Designing a nanobody against a MerR family regulator

A phenylalanine sits on a strand beside an arginine, its aromatic ring next to a positive charge. With nearby helices and loops, this pair forms the site studied here on a MerR family transcriptional regulator from Bacillota, possibly one domain of the full protein. All structures and binding outcomes below come from calculation rather than experiment.

Target sequence: MTQYTSGQFAKLANATLRTIRYYDKEGLLKPSFVASNGFRFYNDNDLIKLQQILLFKYLGFSLAEIKSMNLNDVDPLTLSNALFVQKKMVEEKIG

Starting nanobody: QVQLVESGGGLVQAGGSLRLSCAASGFTFSIANMAWYRQAPGKEREWVAAIEPVDDDTRYADSVKGRFTISRDNAKNTVYLQMNSLKPEDTAVYYCNVISSDDVYSSTQYWGQGTQVTVSA

Computed backbone of the complex, before any changes:
């Protein structure tokens, strides 16, 4: 299984190193492997999880809301409800 | 072309201090994983200290904790190892090590040529 450094992982996800470290510190996305010298490594499964987090962030969900979701089991109905709620929130902010 | 050039080694008496530098080029310094290793004669190369990109998250081998400090200066593309309270058992060749993140499909590890540190009793 491919292991990415934090720098490689950030590049693959088009995210910043600061964001990656923040998600680790908040327990939202942990590295799959931490070497004895403290180096953090991520795998392809972690990339899928990060892409899901970034999608919900783009849709306007807070990190607290994203954390409360079981991202491994997000179903179409849950996604549809999340998009509906987000649409309503955007309409209120424009208005 | 990746280049790692260590400097700052030398002969010092026990209890003294040295500051090692590793001047780096040929890769994106700010996102690389960097570390110091050392190798005494007849022994295996051992890890000494490591620093992660961003937040300067650092780790140390137990034998050097509280005496050595790793740091880096992104503006100068340089990693440092401040070595205080040196002991004869710290005598070794010290190597700068980098894991480059420039190629997302392959992690390439690079080593400097090393700098000798000798601590006399």

Numbering runs sequentially along each chain and follows no antibody scheme. The pair above is target F39 and R40. Each variant mutates the current lead, the best design so far, and is compared with it.

1. Q: What follows from D to S at position 55 and D to E at position 57, both in CDR2? A: The variant is predicted to bind more weakly. Binder D57 forms salt bridges with target R21 and R40, whereas the longer E57 keeps only the one to R40. S55, like D55, merely grazes the target. Losing a bridge and a negative charge near these arginines probably costs something.

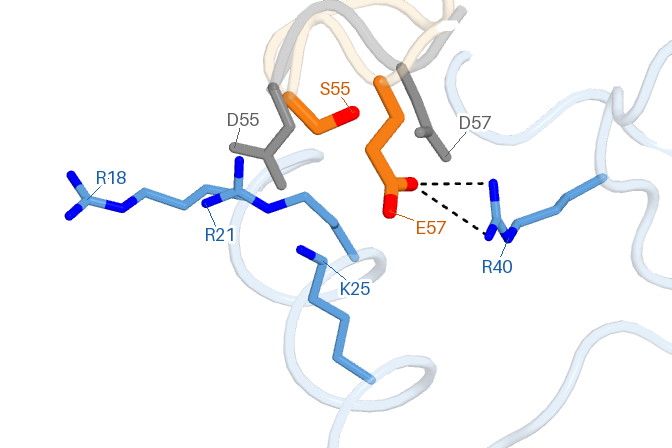
D to E at position 57 and D to S at position 55 near target R21, K25 and R40, with old side chains gray, new ones orange and target residues blue. Each close-up shows one of several predicted models, with close polar atoms joined by dashes; the text goes by what most predictions agree on, which may be fewer bonds.

2. Q: How does the design fare with M to T at position 34 in CDR1 and D to S at position 102 in CDR3? A: It is predicted to bind far worse. Either residue at 34 only brushes target F39. The backbone hydrogen bond from binder 102 to target K11 disappears, as do binder I31's contact with target L17 and binder S101's bond to target T5. New contacts form elsewhere, so the loops may have shifted.

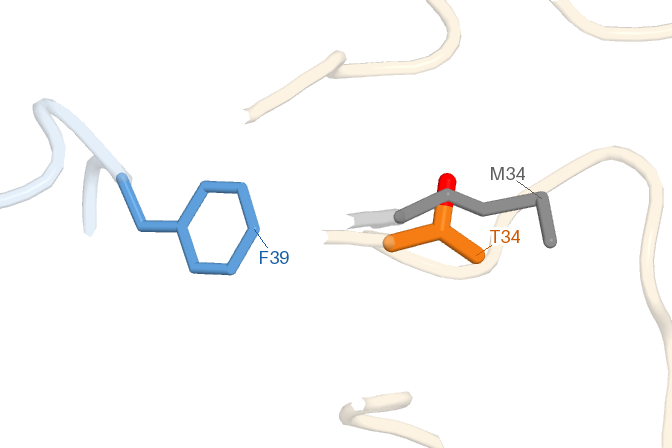
M to T at position 34, with target F39.

3. Q: What about S to N at position 101 and Y to P at position 105, both in CDR3? A: By the model, this variant is less likely to bind. N101 keeps serine's hydrogen bonds to target T5 and K11 but leaves target G7. P105 reaches target Y4, while binder D103 loses its backbone bond to target Q8. A larger side chain or a rigid proline could disturb the loop's fit along this helix.

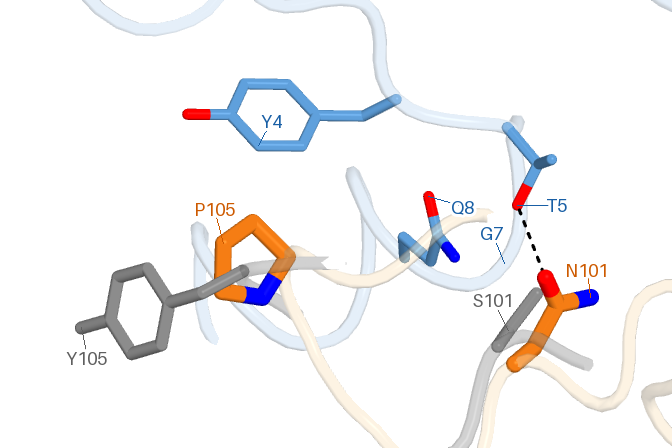
S to N at position 101 and Y to P at position 105, with target Y4, T5, G7 and Q8.

4. Q: What is the effect of E to L at position 52 in CDR2 with D to H at position 103 in CDR3? A: Binding is predicted to be far weaker, and the nanobody cannot be placed reliably. In the current lead, E52 lies against target F39 and holds target R40 by a salt bridge and a hydrogen bond to its backbone. Leucine's side chain can supply neither bond, though replacing D103, whose backbone bonds to target Q8, may also matter.

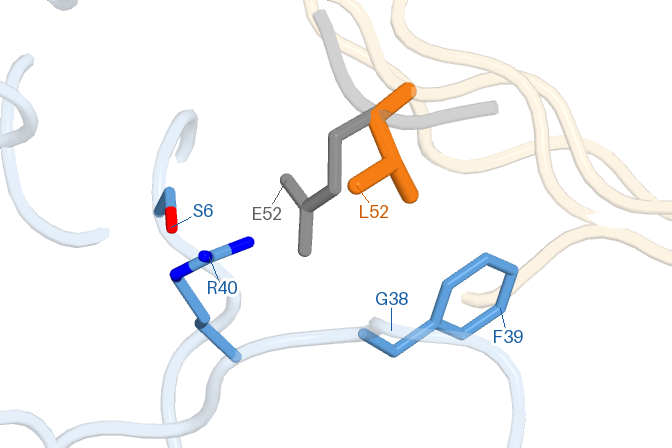
E to L at position 52, with target S6, G38, F39 and R40.

5. Q: Suppose we make I to D at position 51 in CDR2 and S to V at position 101? A: The model finds binding much less likely and settles on no clear arrangement. Valine lacks the hydroxyl with which binder S101 bonds to target T5. Binder I51 hardly meets the target, but this position usually faces the nanobody core, where a charge could unsettle the fold.

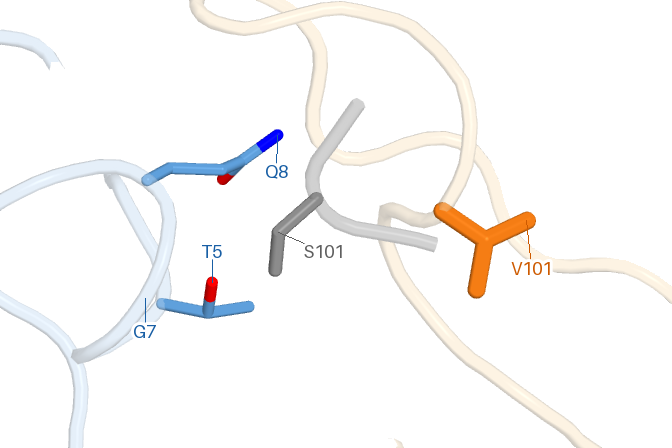
S to V at position 101, with target T5, G7 and Q8.

6. Q: What comes of E to Q at position 52 and P to L at position 53 in CDR2? A: The variant is predicted to bind far worse, with its position on the target uncertain. Glutamine keeps glutamate's shape without the charge that pairs with target R40. Leucine replaces a proline that rests on target L17 and probably shapes the loop. Either mutation could be responsible.

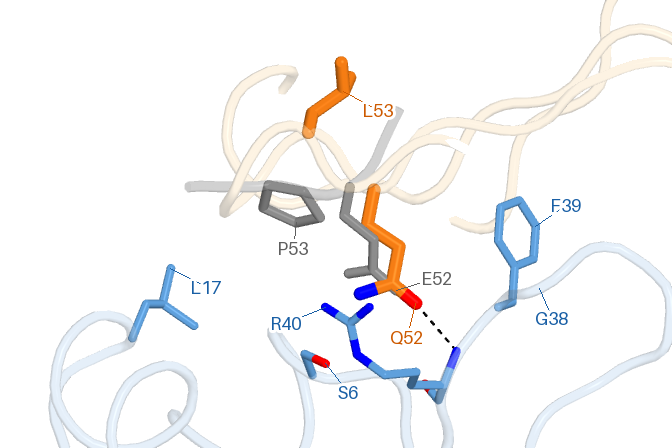
E to Q at position 52 and P to L at position 53, with target L17, F39 and R40.

7. Q: How do E to N at position 52 and S to T at position 101 compare? A: They are predicted to bind about as well as the current lead, which stays. N52 touches target F39 and R40 and bonds to the backbone of target G38, while binder D55 takes over the salt bridge to R40. T101 loses serine's hydrogen bonds. Charge at 52 thus seems dispensable, perhaps when a neighbor supplies it.

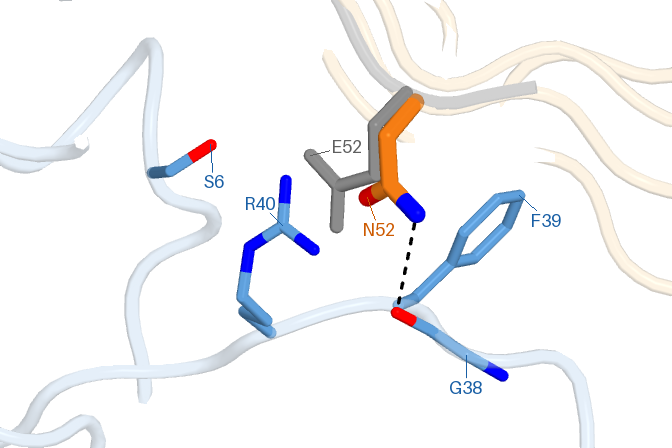
E to N at position 52, with target G38, F39 and R40.

8. Q: What happens with E to Y at position 52 and S to K at position 107 in CDR3? A: The variant is predicted to bind much more weakly. Y52 leans on target R21 and R40 without glutamate's bonds. K107 touches target Q3 but gives up serine's hydrogen bond to target Q8. The added bulk apparently fails to replace these polar links.

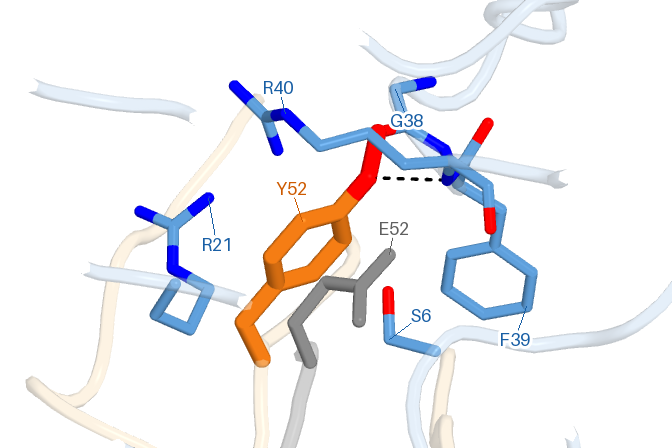
E to Y at position 52, with target R21, F39 and R40.

9. Q: Where do D to Y at position 57 and R to K at position 59 in CDR2 leave the design? A: Predicted binding is about unchanged, and the current lead stays. Y57 trades salt bridges for close contact with target R21 and R40, plausible partners for an aromatic ring. K59 bonds to the backbone of target S36 and avoids R59's close approach to the like-charged target R40. A gain and a loss may cancel.

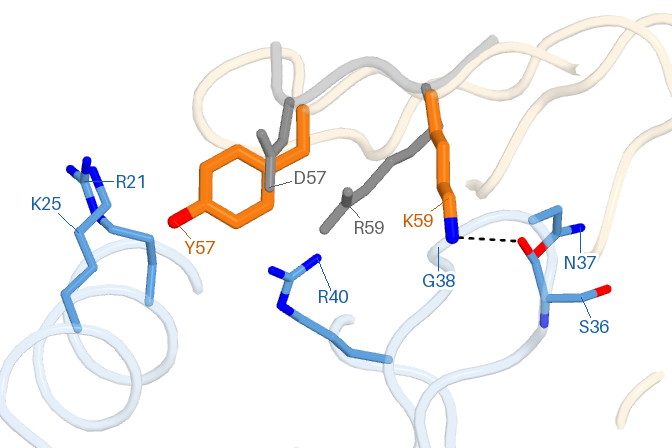
R to K at position 59 and D to Y at position 57, with target R21, S36, N37 and R40.

10. Q: What do I to P at position 31 and A to K at position 35 in CDR1 do? A: By the model, binding becomes far less likely, and no dependable complex emerges. Binder I31 makes a hydrophobic contact with target L17, and A35 lies just within reach of target F39. Proline may distort the loop, or lysine may crowd a space suited to alanine.

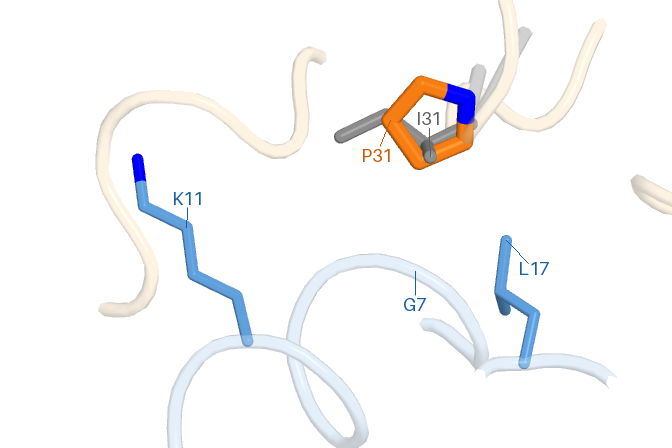
I to P at position 31, with target G7, K11 and L17.

11. Q: What results from E to H at position 52 and D to W at position 55? A: The variant is predicted to bind worse. H52 bonds to target S6 in place of R40, and W55 spreads across target S6, I20, R21 and R40. Binder S101 loses its backbone bond to target K11. Removing both acids near the arginines may outweigh the broader contact.

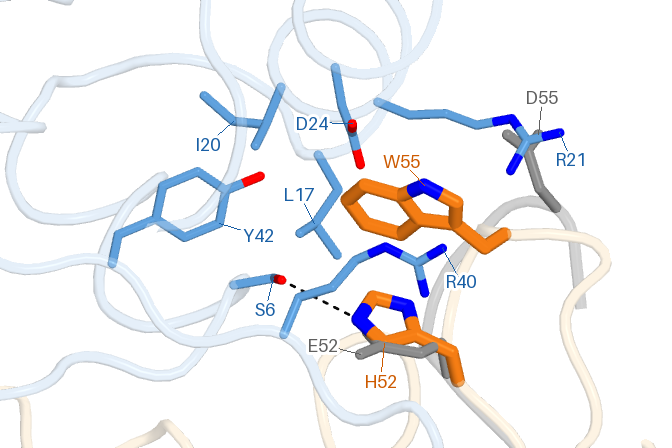
D to W at position 55 and E to H at position 52, with target S6, I20, R21 and R40.

12. Q: And D to Q at position 57 with S to T at position 101? A: Weaker binding is predicted. Q57 only skims the target arginines that aspartate bridges, and T101 touches target Q8 without serine's hydrogen bonds. Variant 7 tolerates T101, which points toward position 57, although the differing partner mutations leave this uncertain.

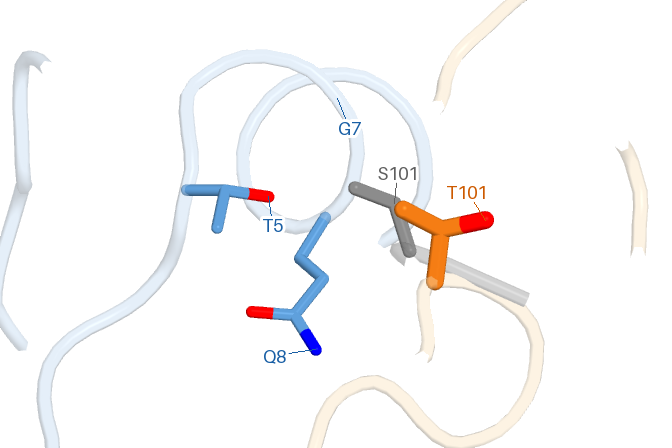
S to T at position 101, with target T5, G7 and Q8.

13. Q: How does P to A at position 53 combine with S to N at position 101? A: The pair is predicted to bind far worse, with no trustworthy placement. Alanine offers target L17 less surface and loosens the backbone. N101 still permits a defined complex in variant 3, so the lost proline is the likelier cause, consistent with variant 6.

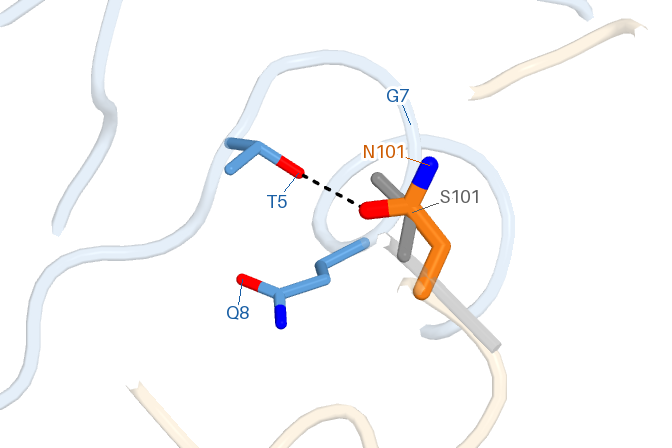
S to N at position 101, with target T5, G7 and Q8.

14. Q: What follows from R to N at position 59 and S to Q at position 107? A: This variant is predicted to bind more tightly and becomes the current lead, carrying both mutations forward. N59 keeps the contact with target N37 while removing a positive charge near target R40. The longer Q107 retains the hydrogen bond to target Q8 and adds one to the backbone of target Q3. Less repulsion and greater reach could each contribute.

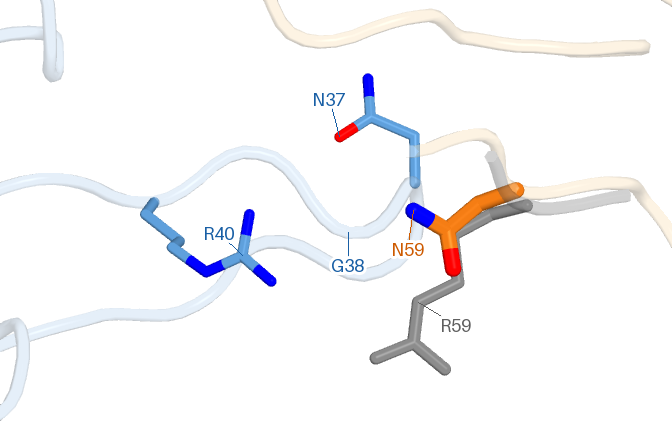
R to N at position 59, with target N37, G38 and R40.

15. Q: What about S to F at position 30 in CDR1 and D to W at position 55? A: The model rates binding as less likely. F30 finds no lasting contact, where serine grazes target L17. W55 lies against target R18, R21, Y22 and K25 but sacrifices the salt bridge that D55 makes with K25 in the current lead. Here too, an acid seems more useful than a large ring.

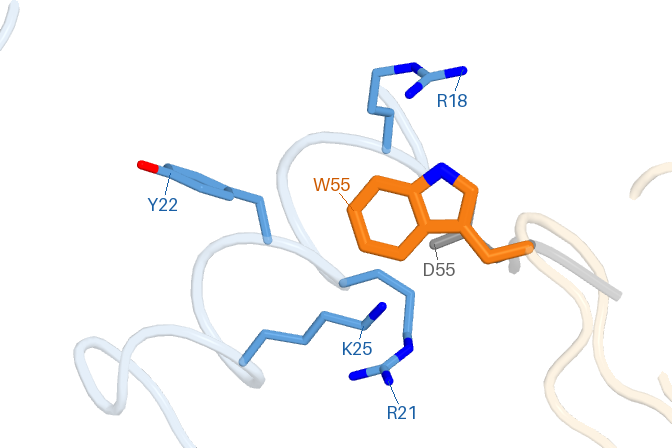
D to W at position 55, with target R18, R21, Y22 and K25.

16. Q: How does the design fare with N to Q at position 33 in CDR1 and I to F at position 51? A: It is predicted to bind better, and both mutations are kept. Q33 preserves the contacts with target T5 and F39, and its extra length allows a hydrogen bond to the backbone of target R40. F51 remains marginal to the interface, so contacts do not explain any part it plays. Binder I31 gains target G7 and K11, while binder D57 loses its bridge to target R21 and binder S101 its bond to K11.

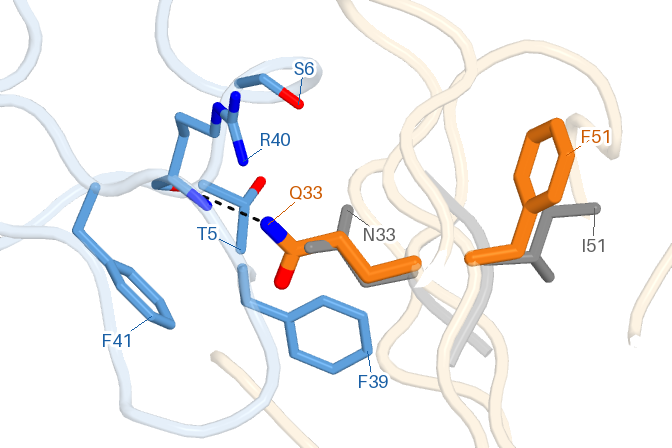
N to Q at position 33 and I to F at position 51, with target T5, F39 and R40.

Variant 16 is the best design overall and is predicted to bind better than the start, with a confidently modelled interface. It carries Q33, F51, N59 and Q107.

Final nanobody: QVQLVESGGGLVQAGGSLRLSCAASGFTFSIAQMAWYRQAPGKEREWVAAFEPVDDDTNYADSVKGRFTISRDNAKNTVYLQMNSLKPEDTAVYYCNVISSDDVYSQTQYWGQGTQVTVSA

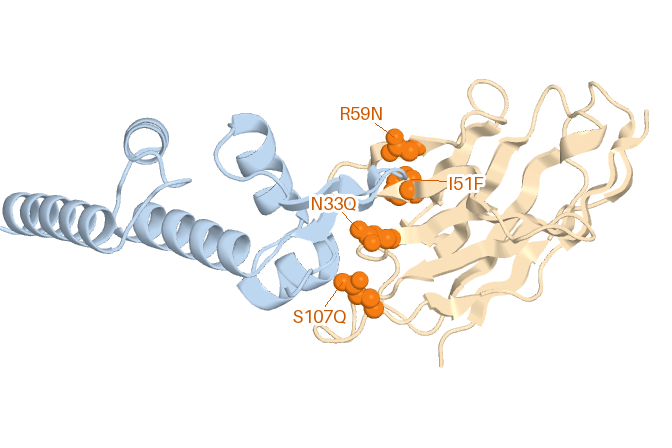
The whole final complex, with the target pale blue, the binder pale orange and side chains that differ from the start as orange spheres.

What does this target want? The predictions favor acidic CDR2 side chains near its arginines, with binder D55 and D57 bridging to target R40 and binder E52 bonding to its backbone. Asparagine at 52 and tyrosine at 57 are tolerated in the pairings tried. Binder Q33, A50 and I99 cover target F39, while hydrophobic I31, P53 and V54 cover target L17. In CDR3, small, polar S101 bonds to target T5, and the loop's backbone bonds to target Q8 and K11. Neutral amides at binder 33, 59 and 107 suit the target's exposed backbone.

Since the mutations come in pairs, these preferences are inferences. The predictions argue against replacing binder P53, putting bulky side chains at 52, trading away the acid at 55, or introducing charge at 35 or 51. Added surface alone is a poor guide here when it comes at the cost of polar bonds.